Our target was an RNA-binding protein from a Nitrososphaeria archaeon, possibly just one domain of it.

Target sequence: MRGSSVRARAICYATESEERVARAVGNVLGVDVSRRARWFRTTGIFGEPLSVLEVELTGEEAAAAAERLLSLLREEELEERTERSGEGEVIHLRFDKQAAFQGKLVLGERDAIKVELRRVRT

Starting minibinder: GYSPAEREAFRRMDELLDIMENSTDLAEFMAALKEAREIIAEVDEELFADSADEIILLAVDFQKRLKEQ

Backbone model:
Amino acid sequence: MRGSSVRARAICYATESEERVARAVGNVLGVDVSRRARWFRTTGIFGEPLSVLEVELTGEEAAAAAERLLSLLREEELEERTERSGEGEVIHLRFDKQAAFQGKLVLGERDAIKVELRRVRT
Amino acid sequence: GYSPAEREAFRRMDELLDIMENSTDLAEFMAALKEAREIIAEVDEELFADSADEIILLAVDFQKRLKEQ
């Protein structure tokens, strides 16, 4: 997706290793995220301490990640996950965090790695 | 299906998430967050687990918006 970006986000709970969560996100994106990760220290809905990992790719890395991730789904599945506007489109993917840590890309719903594949049209 | 009470809770939660997503006012954001917490605690924590995670991400986005002012 030329001229676009890929953003991945994951919650790291106090009981989890930040290193393992970062590895899971890196497995989804197909890159080493250790120098690209932004970490946000925050609290959960009931005040528990947690962190949010965010990684954004642009340029060639975004294009490569998007191509790989889009190949995992059928056109019908992608269409269901695509939000369109006059400015472009965003494809929303959610990957199971535990499977991703093990190197398996499995769509998930809860405590997922949330990926946005954004394409801007001008 | 969901009960009438559960469907109303989902509808209200969607409104609160939209407020949190678009707000630039801390008092407005915190009021929406407080009501969302009450719904989750009073109705069903499991039913709204995805909303709870989304709220965490929205809070991060809100902090970014405040820093950009």

Every structure here was modeled, and every binding outcome is a prediction from those models rather than a measurement.

## Mutant 1: positions 45 and 56

Introducing E to D at position 45 and I to L at position 56 into the binder sharply lowered its predicted affinity. Both sat in the binder's third helix, where E45 had rested against the target's F46, and I56 against its I11, G44 and L50. The mutant could not be placed with confidence. Perhaps leucine's branching fitted that nonpolar patch poorly, but we could not separate the two mutations. The starting design remained the template, our best design so far.

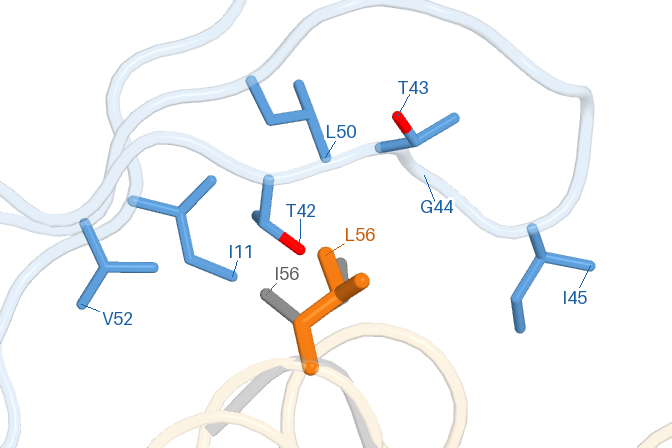
I to L at position 56 near target I11, G44 and L50, with the old side chain gray, the new one orange and target residues blue. Each close-up shows one of several predicted models, with close polar atoms joined by dashes; the discussion ignores those that don't recur across predictions.

## Mutant 2: positions 46 and 60

With E to Q at position 46 and V to S at position 60, the binder seemed, in the model, to bind about as strongly as the template. Its E46 had formed a salt bridge with target R110, and its V60 had touched target F40 and V52. Neither replacement kept a lasting contact, but the binder also docked differently, so this told us little about what the original contacts were worth. We kept the template.

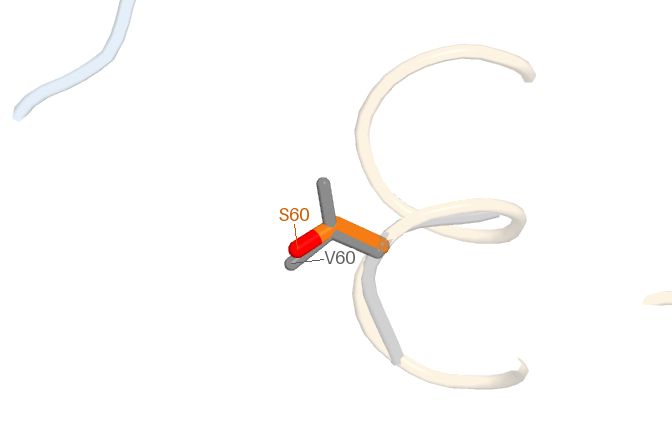
V to S at position 60, with the old binder laid onto the new pose and no target residue close enough to draw.

## Mutant 3: positions 46 and 49

E to L at position 46 with A to F at position 49 rendered the binder less potent in the prediction. The new ring reached the target's E109 and R110, where alanine had only grazed R110, but leucine gave up the salt bridge to that arginine. Nonpolar bulk was probably a poor substitute for charge pairing beside this charged loop. Neither mutation was kept.

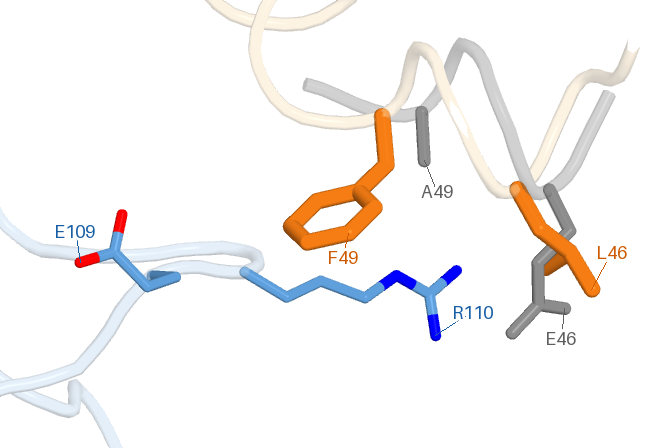
A to F at position 49 and E to L at position 46, beside target E109 and R110.

## Mutant 4: positions 46 and 54

Introducing E to L at position 46, this time with E to D at position 54, greatly lowered predicted affinity. In the template, these binder glutamates paired with target R110 and K114, respectively. The mutant had no reliable placement. Leucine removed one charge and aspartate shortened the reach of the other, which may have weakened both anchors at once. The template stood.

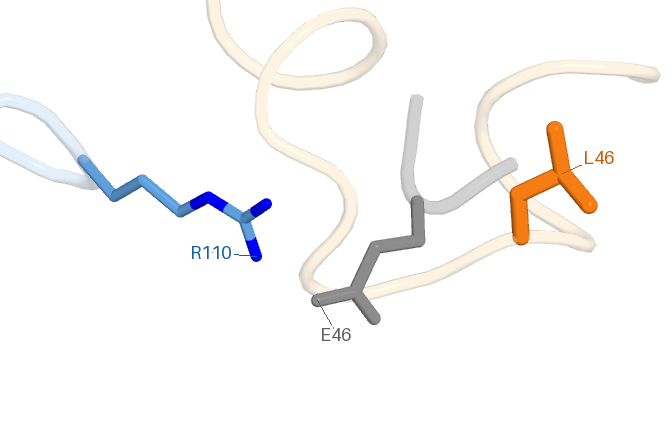
E to L at position 46 near target R110, with the mutant laid onto the earlier design's pose.

## Mutant 5: positions 37 and 64

The mutant with R to N at position 37 and K to Q at position 64 appeared to bind far less strongly in the model, and was dropped. In the binder's second helix, N37 still touched target I45 but lost arginine's hydrogen bond to that residue's backbone. Binder Q64 stayed against target F40 and removed a positive charge near target R7 and R38, but lost the salt bridge to target E54. Binder D53 also ended up near the like-charged target D111. The lost polar bonds plausibly outweighed any relief from repulsion.

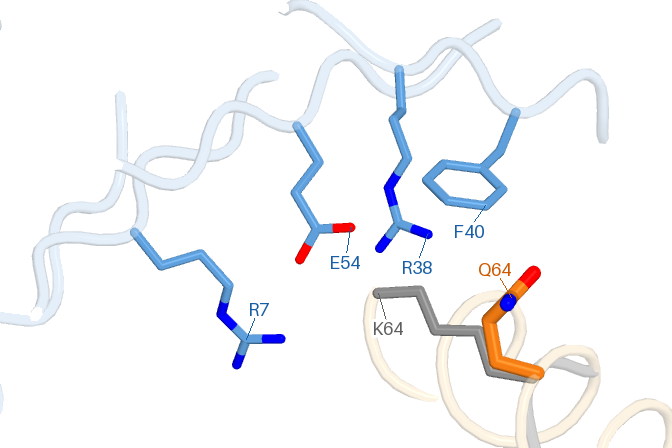
K to Q at position 64 among target R7, R38, F40 and E54.

## Mutant 6: positions 40 and 57

I to F at position 40 and L to I at position 57 left the binder less potent, by prediction. The new phenylalanine met the same target residues as before, I45 and F46. Binder I57 kept target R9 and V52 but no longer reached K114. Although binder D53 gained a hydrogen bond to the backbone of target D111, the reduced coverage at 57 may have mattered more. We stayed with the template.

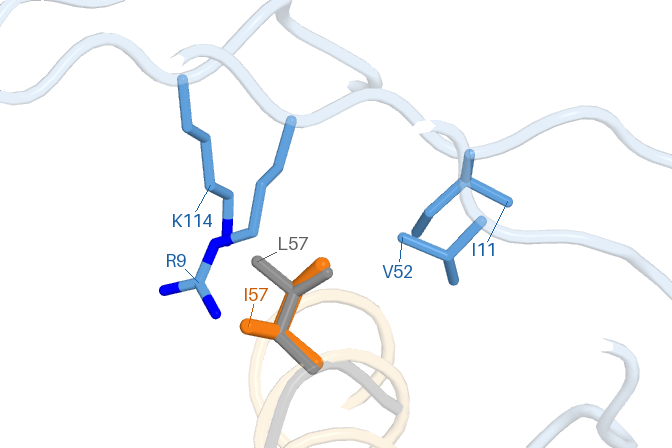
L to I at position 57, with target R9, I11, V52 and K114.

## Mutant 7: positions 45 and 46

Introducing E to D at position 45 and E to Q at position 46 kept predicted affinity about level, and the template stayed. The shorter binder D45 hardly reached target F46, while binder Q46 replaced the salt bridge to target R110 with a hydrogen bond. A neutral polar partner apparently sufficed for that arginine. And since aspartate at 45 was tolerated here, suspicion for the first mutant shifted toward leucine at 56.

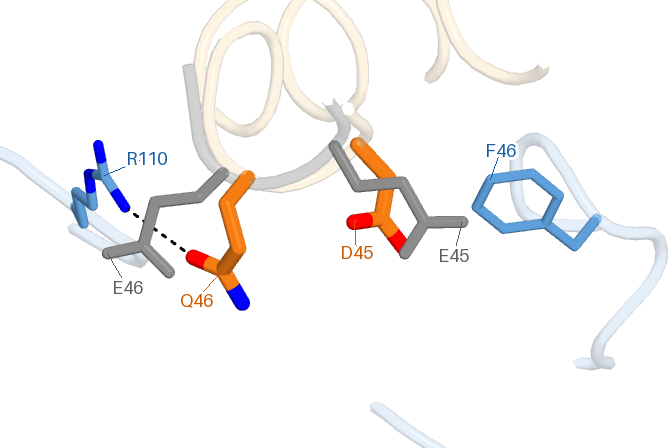
E to Q at position 46 and E to D at position 45, beside target F46 and R110.

## Mutant 8: positions 57 and 61

With L to D at position 57 and D to H at position 61, modeled binding was weaker than the template's. Binder D57 traded nonpolar packing for salt bridges with target R9 and K114, while H61 lost those aspartate had made with target R7 and R9.

The neighbors rearranged too. Binder D53 left target I11 and Y13 for R9, binder E54 lost target K114, and binder R37 gained hydrogen bonds to target T43 and G44. The new polar contacts apparently did not repay the losses, and we discarded the pair.

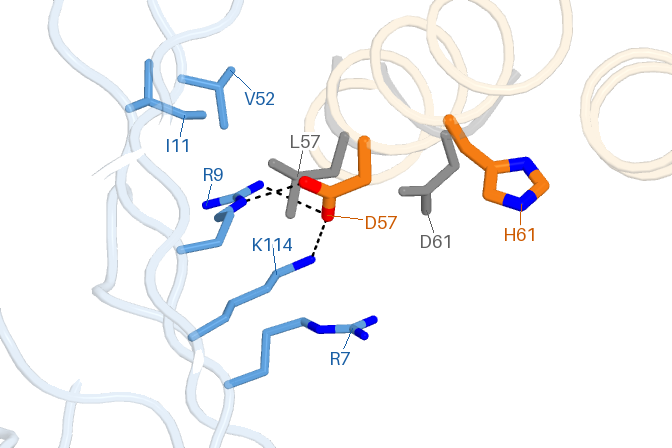
L to D at position 57 and D to H at position 61, facing target R7, R9, V52 and K114.

## Mutant 9: positions 33 and 37

L to V at position 33 with R to L at position 37 made the binder much less potent in the prediction. In the template's second helix, L33 had only brushed target I45, while R37 lay against it and bonded to its backbone. A leucine side chain cannot donate that hydrogen bond, which may have mattered in this template, but with no dependable pose we could not check. Neither mutation went forward.

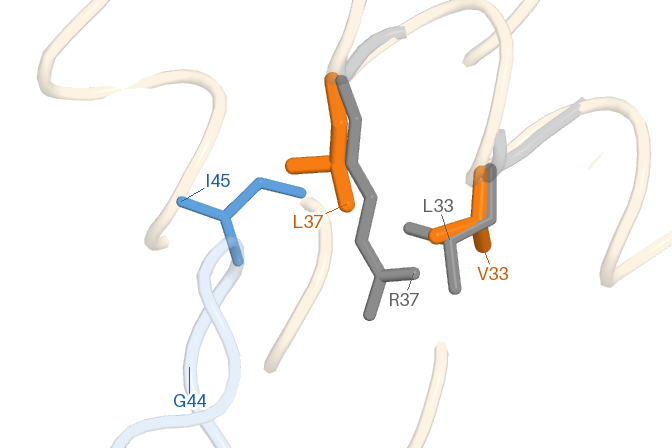
R to L at position 37 and L to V at position 33 near target G44 and I45, with the mutant laid onto the earlier design's pose.

## Mutant 10: positions 56 and 57

Introducing I to T at position 56 and L to Q at position 57 cut predicted affinity severely. The original pair had covered the target's strands, from I11, G44 and L50 across to R9, V52 and K114. The mutant found no convincing pose. Making both residues polar probably spoiled the nonpolar center of the interface, and the template remained.

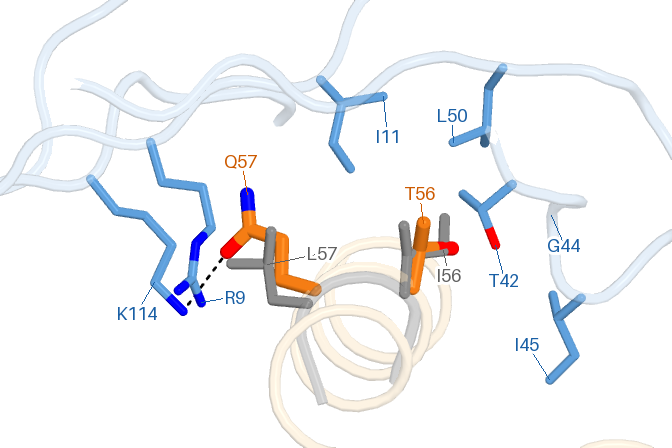
I to T at position 56 and L to Q at position 57, with target R9, I11, G44, L50 and K114.

## Mutant 11: positions 57 and 59

The mutant with L to F at position 57 and A to K at position 59 was predicted to bind more strongly than the template. Binder F57 kept leucine's partners, target R9, V52 and K114, and extended to A10 and I11. Binder K59 hydrogen-bonded to the side chain and backbone of target T43, where alanine had made no regular contact. Elsewhere, binder R37 and A41 settled against target F46, and binder D53 bonded to the backbone of target D111.

A broad ring suits a surface of small nonpolar groups and long side-chain stems, and lysine has the length to reach a strand's polar groups. Either could explain the gain. Both entered the new template.

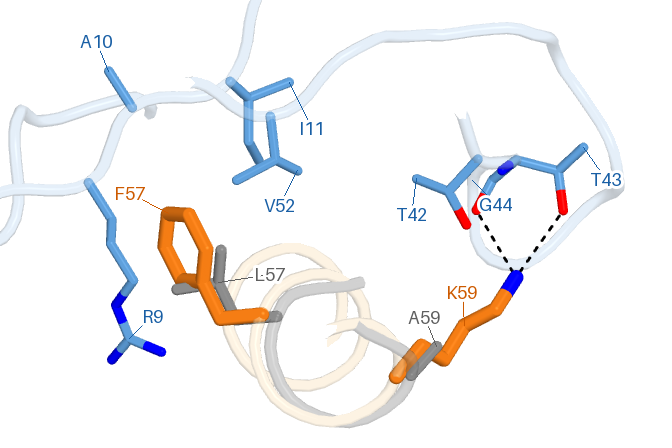
L to F at position 57 and A to K at position 59, with target R9, A10, I11, T43 and V52.

## Mutant 12: positions 55 and 61

I to S at position 55 and D to A at position 61 rendered the binder far less potent in the model. Serine lost the packing against target I45, alanine lost the salt bridges to target R7 and R9, and the binder moved to another pose. Removing a nonpolar anchor and a charged one together was probably too much. We retained the template.

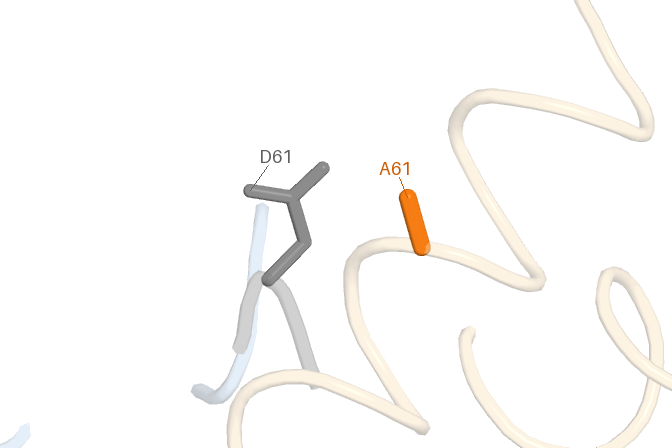
D to A at position 61, with the old binder laid onto the new pose and no target residue near enough to draw.

## Mutant 13: positions 50 and 53

Introducing D to R at position 50 and D to Q at position 53 raised predicted affinity. Binder D50 had sat near another negative charge, target E109. Arginine turned that into a salt bridge and also lay against target R94, despite their like charges. Binder Q53 stayed on target I11 and exchanged hydrogen bonds to Y13 and the D111 backbone for ones to R94 and the A112 backbone.

Shedding negative charge beside an acidic loop may have helped, as may glutamine's ability to both donate and accept hydrogen bonds. The pair became part of the template.

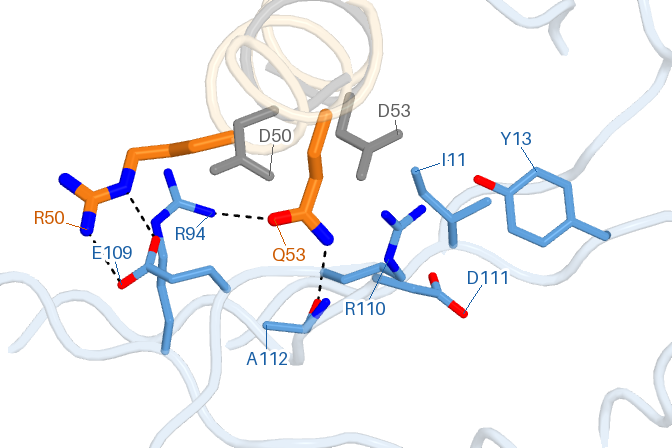
D to Q at position 53 and D to R at position 50, with target I11, Y13, R94, E109, D111 and A112.

## Mutant 14: positions 33 and 50

With L to R at position 33 and R to Q at position 50, the modeled binding seemed about as strong as the template's, so neither was adopted. Binder R33 reached the backbone of target G44, where leucine had been out of steady contact. Binder Q50 rested on target R94 and E109 without the salt bridge. Meanwhile, binder K59 lost its bond to the target's T43 backbone, and binder E54 neared the like-charged target E116. Gains and losses may have canceled, or position 50 may mainly have needed not to be acidic.

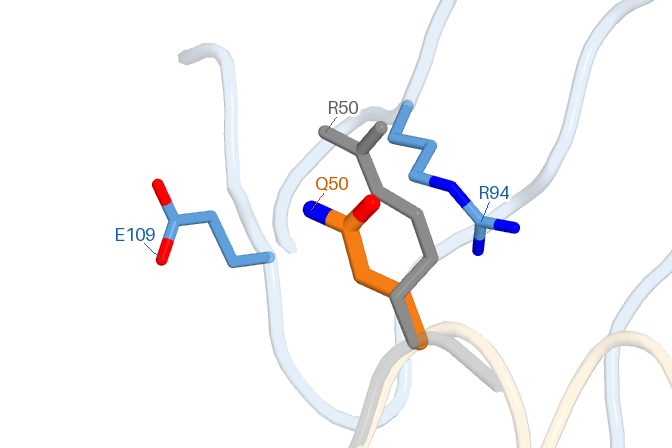
R to Q at position 50 beside target R94 and E109.

## Mutant 15: positions 37 and 45

R to A at position 37 with E to R at position 45 made the binder neither more nor less potent in the prediction. Alanine largely gave up arginine's packing against target I45 and F46, while binder R45 leaned on F46, which glutamate had only skimmed. Why was position 37 now so forgiving? Its arginine no longer bonded to the target's backbone in this template, and R45 may have compensated. The template was unchanged.

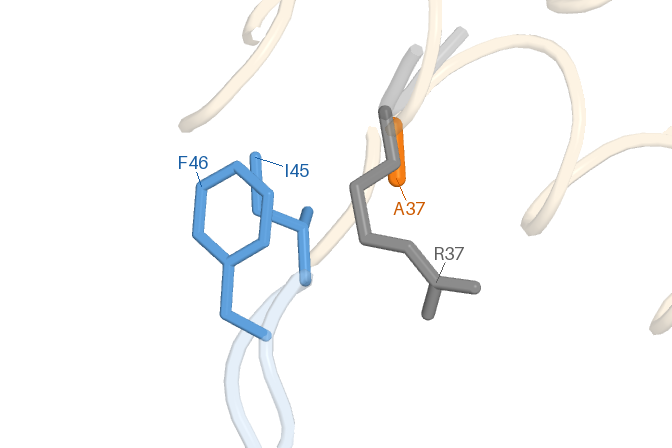
R to A at position 37 near target I45 and F46.

## Mutant 16: positions 45 and 56

Introducing E to R at position 45 and I to A at position 56 roughly preserved predicted affinity. Binder A56 kept target I11 and L50 but lost G44. Binder R45 again rested on target F46, and binder L33 came against target I45. So isoleucine was not indispensable here. Position 56 may have tolerated shrinking better than reshaping or polarity, though the template and accompanying mutations differed from before. We kept the template.

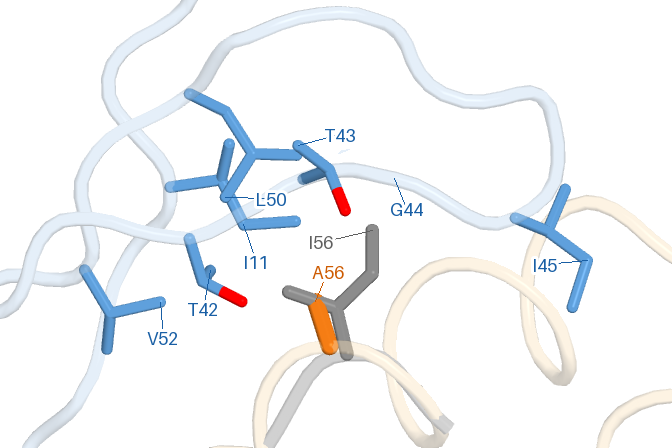
I to A at position 56 among target I11, G44, I45 and L50.

## Mutant 17: positions 60 and 63

The mutant with V to L at position 60 and Q to N at position 63 was predicted to bind about as strongly as the template. Leucine covered target F40 and V52 just as valine had, and asparagine lost only faint contact with target R41 and T42. Binder R50 added packing on target E109, while binder E21 approached the like-charged target E83. The extra bulk at 60 apparently found nothing new to grip, and the template stayed.

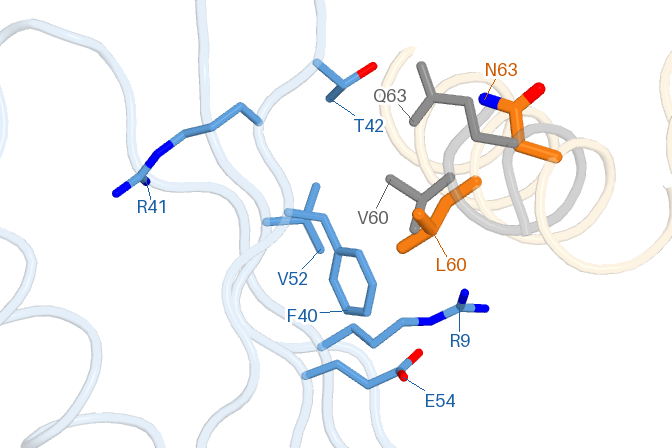
V to L at position 60 and Q to N at position 63, with target F40, R41, T42 and V52.

## What the predictions favored

The best design was mutant 13, carrying D to R at position 50, D to Q at position 53, L to F at position 57 and A to K at position 59. Its interface was modeled confidently, and its predicted binding was far better than the starting design's.

Final minibinder: GYSPAEREAFRRMDELLDIMENSTDLAEFMAALKEAREIIAEVDEELFARSAQEIIFLKVDFQKRLKEQ

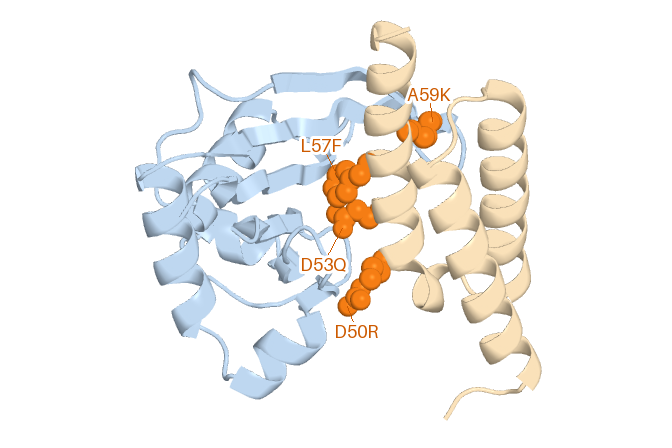
The whole final complex, with the target pale blue, the binder pale orange and side chains that differ from the start as orange spheres.

Because mutations came in pairs, these preferences remain inferences. The predictions favored a nonpolar center on the binder's third helix: I55 against target I45, I56 against target I11 and L50, a broad F57 across target R9 to I11 and V52, and valine or leucine at 60 against target F40. The binder's second helix added cover for target I45 and F46, with some latitude at position 37 when arginine occupied 45.

Around that center, they favored matched polar partners on the binder: glutamate or glutamine at 46 for target R110, arginine or glutamine at 50 for target E109, Q53 for target R94 and the A112 backbone, and K59 for target T43. They also favored keeping the salt bridges from binder E54 to target R94 and K114, binder D61 to target R7 and R9, and binder K64 to target E54.

What they argued against was polar residues at 55 through 57, leucine at 46 or 56, an acid facing target E109, and leaving the target's R7 and R9 without an acidic partner.